# Design review: a minibinder against a YchJ family protein from Catenovulum sediminis

The surface this binder covers has two faces. One is the exposed edge of a β-strand, where acidic side chains sit close to threonine and phenylalanine. The other is a helical patch that mixes acidic and aromatic residues, with a few strand and loop residues between the two. The target is a YchJ family protein from Catenovulum sediminis, and the sequence shown may be one domain of it. Structures and outcomes alike are computed by a prediction model, and no experiment has tested them.

Target sequence: MENCPCCSGLKFKDCCADKISRKNPAQTPLELMRARYSAYAVKDIDFLVFSQDSRTHSGNIRQEIVDFANAVKFIKLEIHNHQHDNETQGHVNFSAYYASNGQIHRLTENSQFIFKDGEWFYLSGDTDFSTLKINRNETCPCGSGKKFKRCCANK

Starting binder, 63 residues: SLKVKNKGSNYAGMLIAPAYFLVKDNPELKKRAMEIVESYEETGDSEEAIKRAKELIEIGRAQ

Predicted structure:
Amino acid sequence: MENCPCCSGLKFKDCCADKISRKNPAQTPLELMRARYSAYAVKDIDFLVFSQDSRTHSGNIRQEIVDFANAVKFIKLEIHNHQHDNETQGHVNFSAYYASNGQIHRLTENSQFIFKDGEWFYLSGDTDFSTLKINRNETCPCGSGKKFKRCCANK
Amino acid sequence: SLKVKNKGSNYAGMLIAPAYFLVKDNPELKKRAMEIVESYEETGDSEEAIKRAKELIEIGRAQ
Repeated sequence: MENCPCCSGLKFKDCCADKISRKNPAQTPLELMRARYSAYAVKDIDFLVFSQDSRTHSGNIRQEIVDFANAVKFIKLEIHNHQHDNETQGHVNFSAYYASNGQIHRLTENSQFIFKDGEWFYLSGDTDFSTLKINRNETCPCGSGKKFKRCCANK
Repeated sequence: SLKVKNKGSNYAGMLIAPAYFLVKDNPELKKRAMEIVESYEETGDSEEAIKRAKELIEIGRAQ
């Protein structure tokens, strides 16, 4: 049994799996956001394309999502705020962390979601990027149990 | 910090940011990173932004 990548504390099968398979589609913006985060981790490209509103699709969205899922491994998700703003709109404010070029990057986004045809869809969100200052001898924030210098600092 | 408007490509922003942070201490390369952001926010051309960000990362790794 695997813990859900979305950092909810639940097992994947009890958290995001049914949302990704759409056996039990997400009923809130937060549930969809967590499902999309987990889908990047398990590389469910079909779900990621489907769950993004077509109005915000790039012309090459599928290949970009494939490349993204292969290039980036998120190590932590933090939810700051979420709201079902009205019957058709909601938002989730979150930070996601990933290693790149020897640094831990922090992505913070206030994601917009819409409800249509009985399901929630990701629309867009402007993103703030920063880096974390991590001592090389500190425990790596990815949860591996290794020191940063022997783990994400090499990625 | 670096702010990037999302024009439909999460991957574009996720590449631009590492490029920026890798080169930001070099004024000329920092300017190139900001030009990528500005062009992406103006045009929404994620393919161009991704290509330029990857090129800039390679330059930054070489310094």

In the starting model, the binder's first strand runs along the target's edge strand. Binder Leu2 and Val4 pair through their backbones with the target's Phe129 and Thr127, while binder Lys3 forms a salt bridge with the target's Asp128. The binder's first helix lies over the target's Glu64, Phe68 and Phe129, and its third helix adds contacts to Glu64 and Asn101. This design is the first template. Each candidate is compared with the template of the moment and replaces it only if predicted to bind better.

## 1. Tyrosine in place of Gly13

Gly13 sits on the binder's first helix and barely meets the target's Phe129. The change puts a large aromatic side chain where there was none.

It is through tyrosine at position 13 that the binder is modified, and its predicted affinity falls. The template stays as it is. Tyr13 does pack against the target's Phe129, and binder Val4 gains packing on Thr127. However, binder Lys5 no longer packs on Asp126, and Asn6 loses its hydrogen bonds to Gly125 and Asp126. The added bulk possibly costs more along the strand than it earns on the helix.

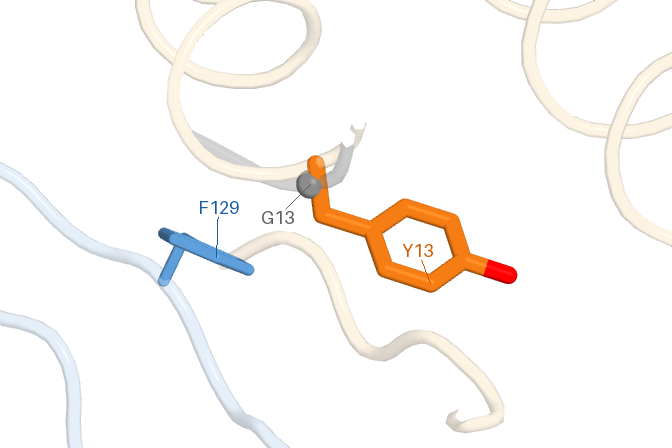
Tyrosine in place of Gly13, with the old side chain in gray, the new one in orange and the target's Phe129 in blue. Only one of the repeated predictions is pictured each time, with dashes for its possible hydrogen bonds; the text goes by what most predictions agree on, which may be fewer bonds.

## 2. Phenylalanine in place of Lys3

Lys3 lies on the binder's edge strand and forms a salt bridge with the target's Asp128. The change swaps a positive charge for a nonpolar ring.

Engagement of the target by the Phe3 candidate is predicted to wane sharply, so the template is kept. The ring still rests against Asp128, and binder Met14 gains a backbone hydrogen bond to Tyr98, but binder Lys5 and Asn6 lose contacts with Asp126. The likely reason is that a nonpolar ring cannot answer the charge of an aspartate.

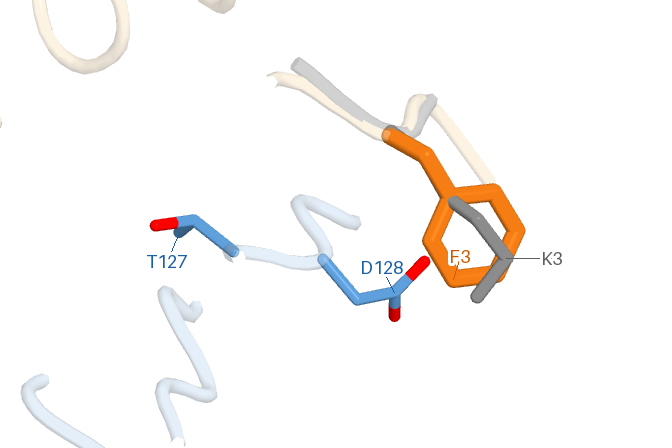
Phenylalanine in place of Lys3, shown with the target's Thr127 and Asp128.

## 3. Glutamate in place of Arg61

Arg61 is near the end of the binder's third helix, where it hydrogen-bonds to the target's Asn101. The change reverses its charge.

Glutamate here is expected to leave binding about as it is, and the template does not change. Glu61 has no steady contact with the target. Along the strand, binder Lys5 trades packing on Asp126 for a salt bridge with it, and Asn6 exchanges its bonds to Gly125 and Asp126 for contacts with Glu109. The arginine's bond to Asn101 therefore seems to contribute little in this template.

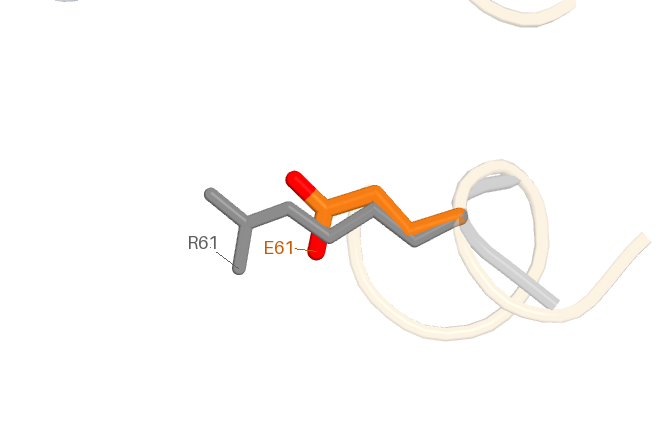
Glutamate in place of Arg61, with the old binder laid onto the new pose; no target residue is close enough to be drawn.

## 4. Aspartate in place of Lys3

The template still carries Lys3 and its salt bridge with the target's Asp128. This change places a negative charge at the same point.

Following the change, the target is predicted to be bound far worse than by the template, which is retained. The model settles on no dependable pose, so there are no new contacts to read. Repulsion between two aspartates is a reasonable inference.

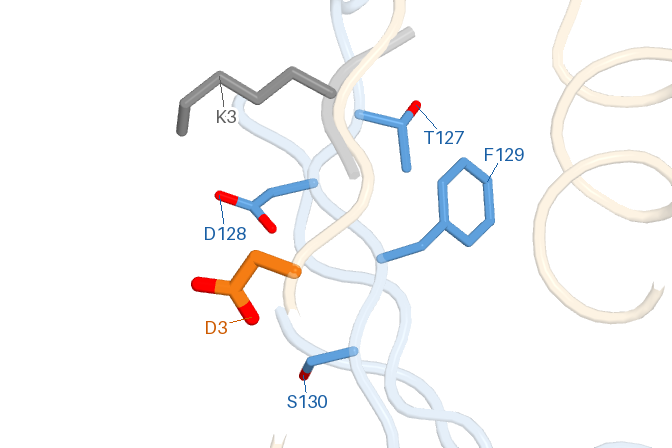
Aspartate in place of Lys3, laid onto the earlier design's pose, with the target's Thr127, Asp128, Phe129 and Ser130.

## 5. Threonine in place of Lys3

The same lysine and the same salt bridge to the target's Asp128 are at stake. Threonine is shorter and uncharged, but it can still form hydrogen bonds.

Scored against the template, the Thr3 candidate is judged the weaker predicted binder, and the template stands. Thr3 does hydrogen-bond to Asp128, while binder Asn6 loses its bonds to Gly125 and Asp126. Polarity alone apparently does not replace the positive charge, which fits the results for phenylalanine and aspartate too.

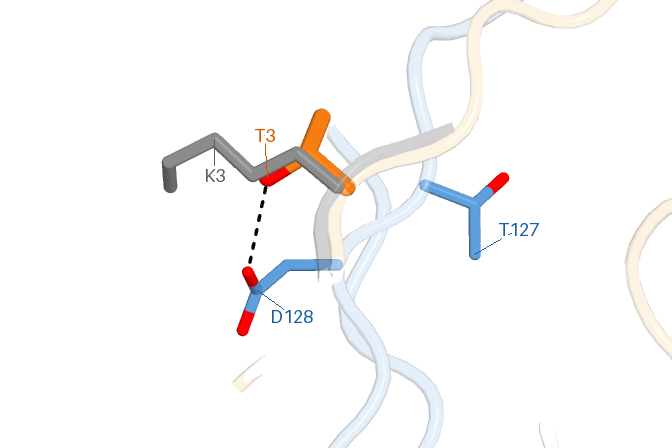
Threonine in place of Lys3, shown with the target's Thr127 and Asp128.

## 6. Histidine in place of Leu2

Leu2 opens the binder's strand and pairs backbone to backbone with the target's Phe129. The change replaces a nonpolar side chain with a polar, aromatic one.

The His2 candidate is dropped: it is predicted to bind the target much worse. Its pose is too uncertain for its contacts to be trusted. Since the listed bond at this position belongs to the backbone, the contacts do not explain why the side chain matters so much.

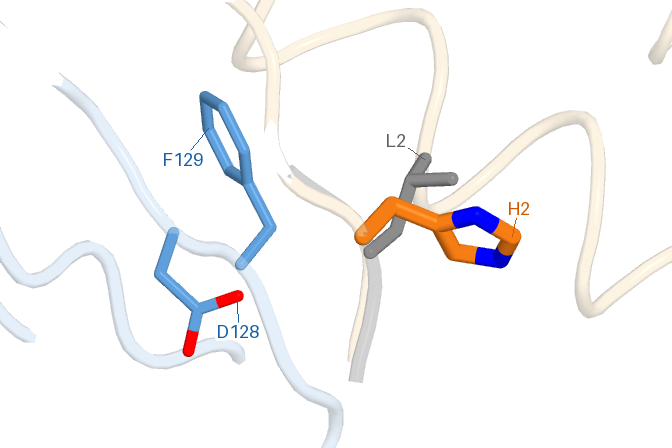
Histidine in place of Leu2, shown with the target's Asp128 and Phe129.

## 7. Methionine in place of Val4

Val4 is in the middle of the binder's strand. Its backbone pairs with the target's Thr127, and its side chain packs on Phe129. Methionine is also nonpolar, but longer and unbranched.

With methionine at position 4, the binder's predicted affinity rises, and the change is carried forward into a new template. Met4 keeps the backbone pairing and the packing on Phe129, and adds a second backbone hydrogen bond to Thr127. Nearby, binder Lys3 packs on Asp128, Lys5 forms a salt bridge with Asp126, and Asn6 bonds to Glu109. In exchange, Asn6 gives up its bonds to Gly125 and Asp126, and Asn10 its bond to Tyr122. A longer nonpolar side chain may simply suit the aromatic Phe129.

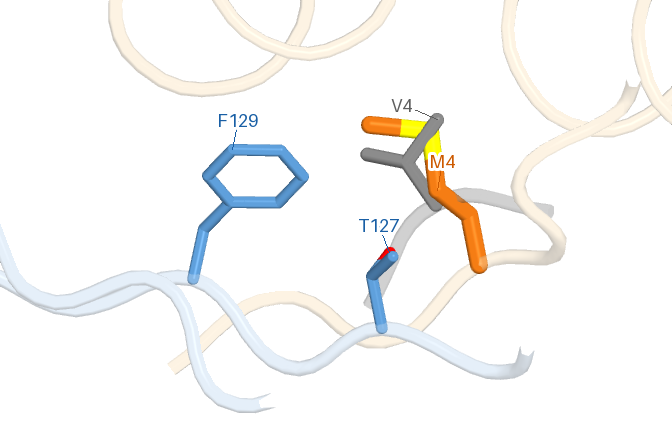
Methionine in place of Val4, shown with the target's Thr127 and Phe129.

## 8. Methionine in place of Asn10

In the Met4 template, Asn10 on the binder's first helix hydrogen-bonds to the target's Tyr40 and packs on Phe68. The change keeps a side chain of moderate size but removes its polarity.

Predicted engagement of the target wanes with Met10, and the template is unchanged. Packing on Phe68 survives, but the bond to Tyr40 is gone, and binder Asn6 no longer packs on Glu109. The loss of a polar partner for Tyr40 is the likeliest cause.

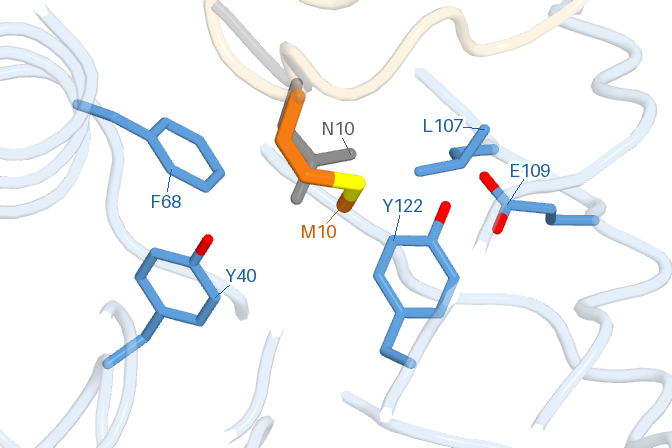
Methionine in place of Asn10, shown with the target's Tyr40, Phe68, Leu107, Glu109 and Tyr122.

## 9. Histidine in place of Met14

Met14, one helical turn further on, packs on the target's Phe68, Ala71, Val72 and Tyr98. Histidine brings a polar ring to this mostly nonpolar spot.

Histidine at position 14 is expected to weaken binding severely, so Met14 stays in the template. His14 packs on Phe68, Leu107 and Phe129 instead. Binder Phe21 gains packing on Thr131 and Arg61 a bond to Asn101, while binder Lys5 loses its salt bridge with Asp126 and Asn6 its contacts with Glu109. A polar ring is probably a poor match for these nonpolar neighbors.

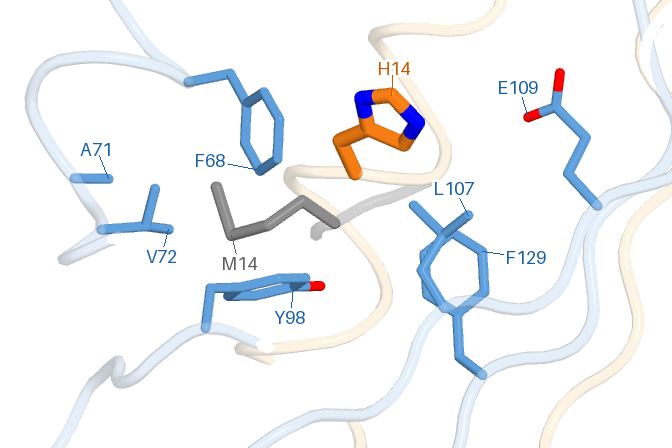
Histidine in place of Met14, shown with the target's Phe68, Ala71, Val72, Tyr98, Leu107, Glu109 and Phe129.

## 10. Aspartate in place of Ser1

Ser1 begins the binder and hydrogen-bonds to the target's Asp128. The change turns a small neutral side chain into an acidic one.

Following this change, the target is predicted to be bound worse than by the template, which is kept. Asp1 rests against Asp128 with no hydrogen bond, leaving two negative charges close together. Repulsion between them probably explains the decline.

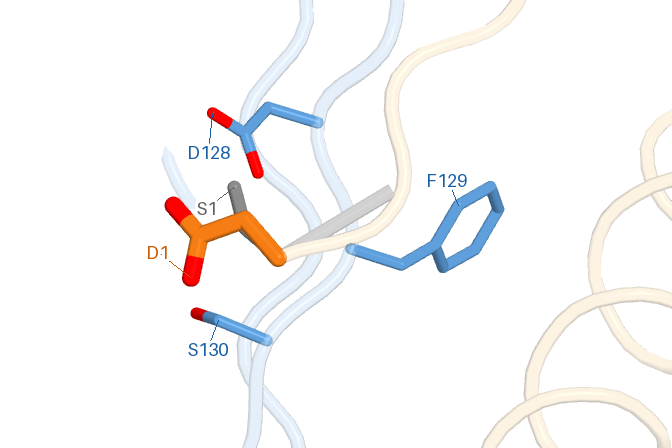
Aspartate in place of Ser1, shown with the target's Asp128, Phe129 and Ser130.

## 11. Phenylalanine in place of Tyr11

Tyr11 on the binder's first helix packs on the target's Glu64, Asp67 and Phe68. The change removes a hydroxyl group and keeps the ring.

Set against the template, the Phe11 candidate is judged far worse in predicted binding, and Tyr11 remains. The new ring packs on Tyr40 and Ile65. Binder Asn10, Met14 and Leu15 pick up packing on Tyr122, Phe129 and Phe68 respectively, but Lys5 loses its salt bridge with Asp126 and Asn6 its contacts with Glu109. The hydroxyl may help the ring sit beside acidic residues.

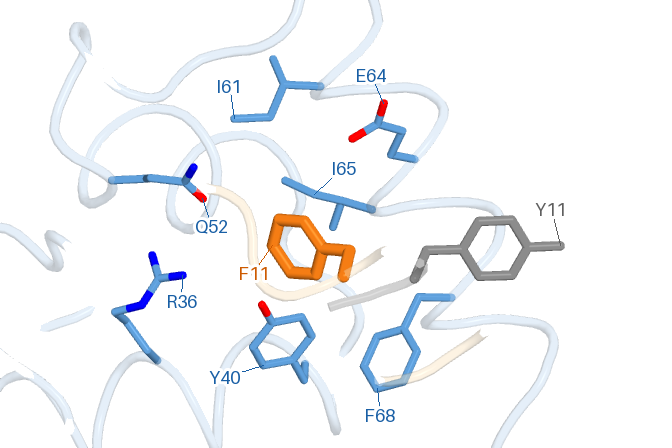
Phenylalanine in place of Tyr11, shown with the target's Arg36, Tyr40, Gln52, Ile61, Glu64, Ile65 and Phe68.

## 12. Lysine in place of Tyr11

The template's Tyr11 still packs on the target's Glu64, Asp67 and Phe68. Lysine gives up the ring and offers a positive charge near those acids.

The Lys11 candidate is also dropped, as it is predicted to bind the target worse. The pose shifts, and Lys11 packs on Tyr40 and Phe68 with its charge close to the target's Arg36. Binder Asn6 returns to Gly125 and Asp126, and Met14 reaches Phe74, but Lys5's salt bridge and Asn6's contacts with Glu109 are lost. Like charges near Arg36 are a plausible cause. Taken with phenylalanine's result, this suggests that both the ring and the hydroxyl of tyrosine count.

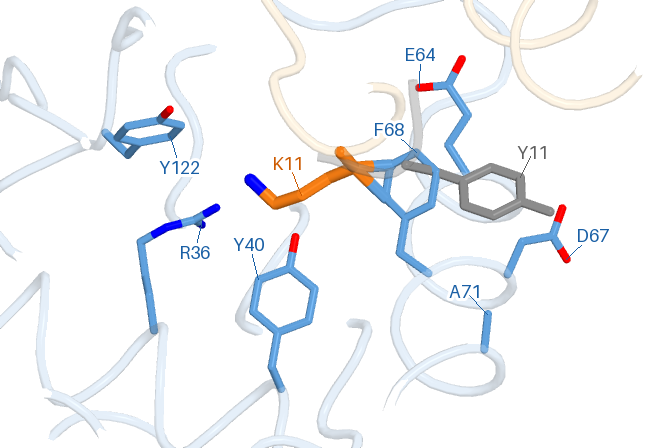
Lysine in place of Tyr11, shown with the target's Arg36, Tyr40, Glu64, Asp67, Phe68, Ala71 and Tyr122.

## 13. Glutamine in place of Pro18

Pro18 is on the binder's first helix and has no steady contact with the target. The change introduces a longer, polar side chain.

It is through glutamine at position 18 that the binder is modified, and its predicted affinity rises. The template now carries both Met4 and Gln18. Gln18 hydrogen-bonds to the target's Asn101, while binder Met14 loses its packing on Val72. The new polar contact is the likely source of the gain.

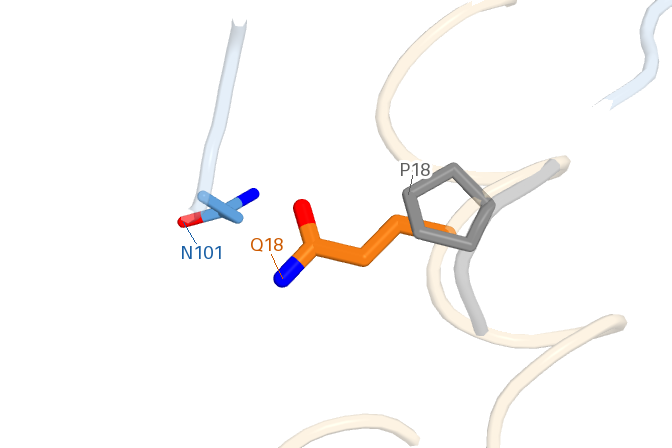
Glutamine in place of Pro18, shown with the target's Asn101.

## 14. Threonine in place of Ser46

Ser46 on the binder's third helix hydrogen-bonds to the target's Glu64. Threonine keeps the hydroxyl and adds a methyl group.

Engagement of the target by the Thr46 candidate is predicted to persist much as before, so the template keeps its serine. The bond to Glu64 remains, and the side chain also packs on Ser58. That extra contact appears to add little.

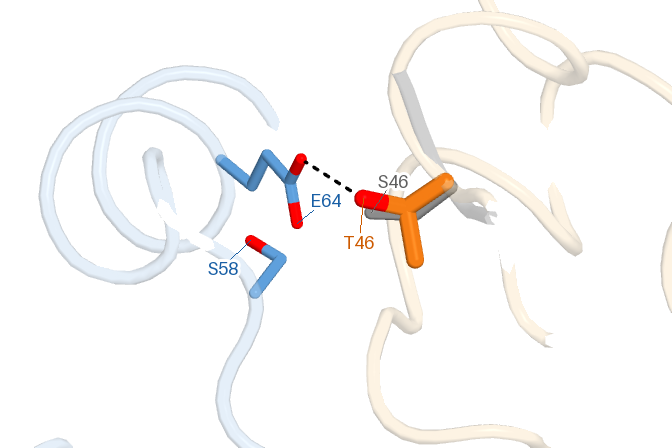
Threonine in place of Ser46, shown with the target's Ser58 and Glu64.

## 15. Glutamate in place of Gln18

Gln18, now part of the template, hydrogen-bonds to the target's Asn101. The change keeps the side chain's length and adds a negative charge.

Glutamate is expected to leave binding about as it is, and Gln18 stays. Glu18 also hydrogen-bonds to Asn101. A neutral partner such as asparagine can plausibly accept either side chain.

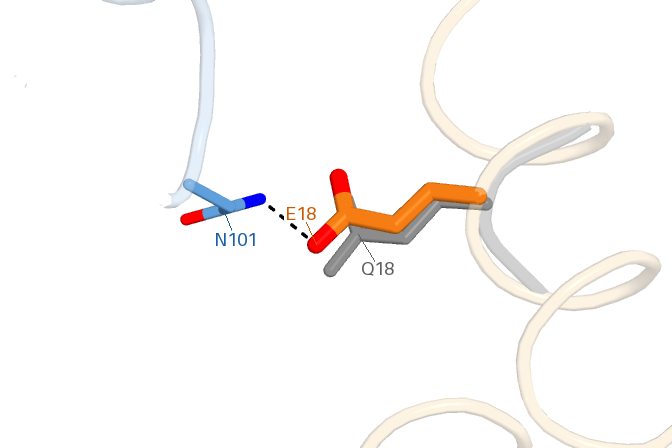
Glutamate in place of Gln18, shown with the target's Asn101.

## 16. Phenylalanine in place of Lys3, in the current template

This change returns on a template with Met4 and Gln18. Here Lys3 both packs on the target's Asp128 and forms a salt bridge with it.

Following the change, the target is predicted to be bound worse than by the template, which keeps its lysine. Phe3 packs on Asp126, and the salt bridge with Asp128 is gone. As before, the missing positive charge is the likely reason.

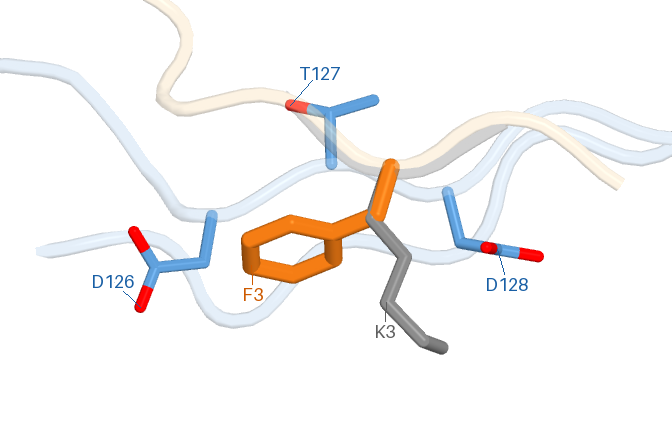
Phenylalanine in place of Lys3 in the later template, shown with the target's Asp126, Thr127 and Asp128.

## 17. Serine in place of Gly8

Gly8 is in the loop between the binder's strand and first helix, and its backbone hydrogen-bonds to the target's Gln52. Serine adds a small polar side chain.

Scored against the template, the Ser8 candidate is judged equivalent in predicted binding, and Gly8 is retained. The backbone bond to Gln52 persists, and Ser8 packs on Thr56 and Ser124. Binder Lys7 gains a salt bridge with Glu109, while Lys5 loses its own with Asp126 and Met4 one backbone bond to Thr127. These gains and losses may roughly cancel.

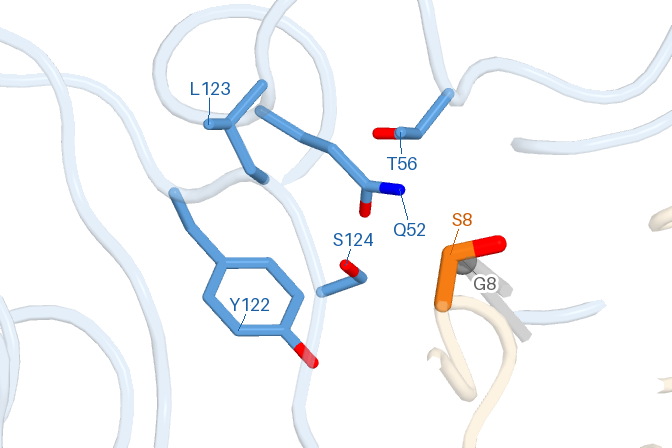
Serine in place of Gly8, shown with the target's Gln52, Thr56, Tyr122, Leu123 and Ser124.

## The design that stands at the end

The best design carries two changes from the start, methionine in place of Val4 and glutamine in place of Pro18. It is predicted to bind far better than the starting binder, and its modelled interface is confident.

Final binder: SLKMKNKGSNYAGMLIAQAYFLVKDNPELKKRAMEIVESYEETGDSEEAIKRAKELIEIGRAQ

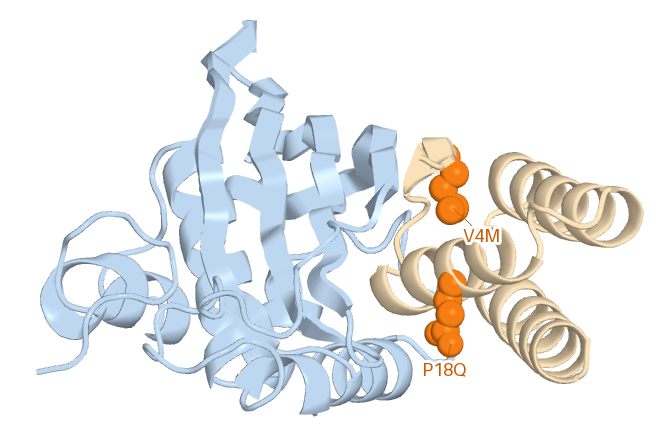
The whole final complex, with the target in pale blue, the binder in pale orange and the side chains that differ from the start as orange spheres.

## What this target wants from a binder

The predictions favor a strand that pairs with the target's edge and carries a positive charge toward Asp128. Lysine at position 3 outranks phenylalanine, aspartate and threonine, so charge seems to matter there beyond packing or hydrogen bonding. Aspartate at position 1 also does poorly, which argues against acidic side chains near Asp128. Position 4 favors a long nonpolar side chain over Phe129. Leucine is preferred to histidine at position 2, for reasons the contacts leave open.

On the first helix, tyrosine suits position 11 beside Glu64, Asp67 and Phe68, and neither its ring nor its hydroxyl looks expendable. Position 10 favors a polar side chain that can bond to Tyr40, and position 14 a nonpolar one against Phe68 and Ala71. Position 18 rewards a polar side chain that reaches Asn101, whether neutral or acidic. Bulk at position 13 is best avoided, at least as tyrosine.

Positions 8 and 46 tolerate the small changes tried. Position 61 tolerates a charge reversal, though that was tested only before Gln18 was in place. Many changes also shift the contacts of binder Lys5 and Asn6, so part of any outcome may come from the strand rather than from the changed residue itself.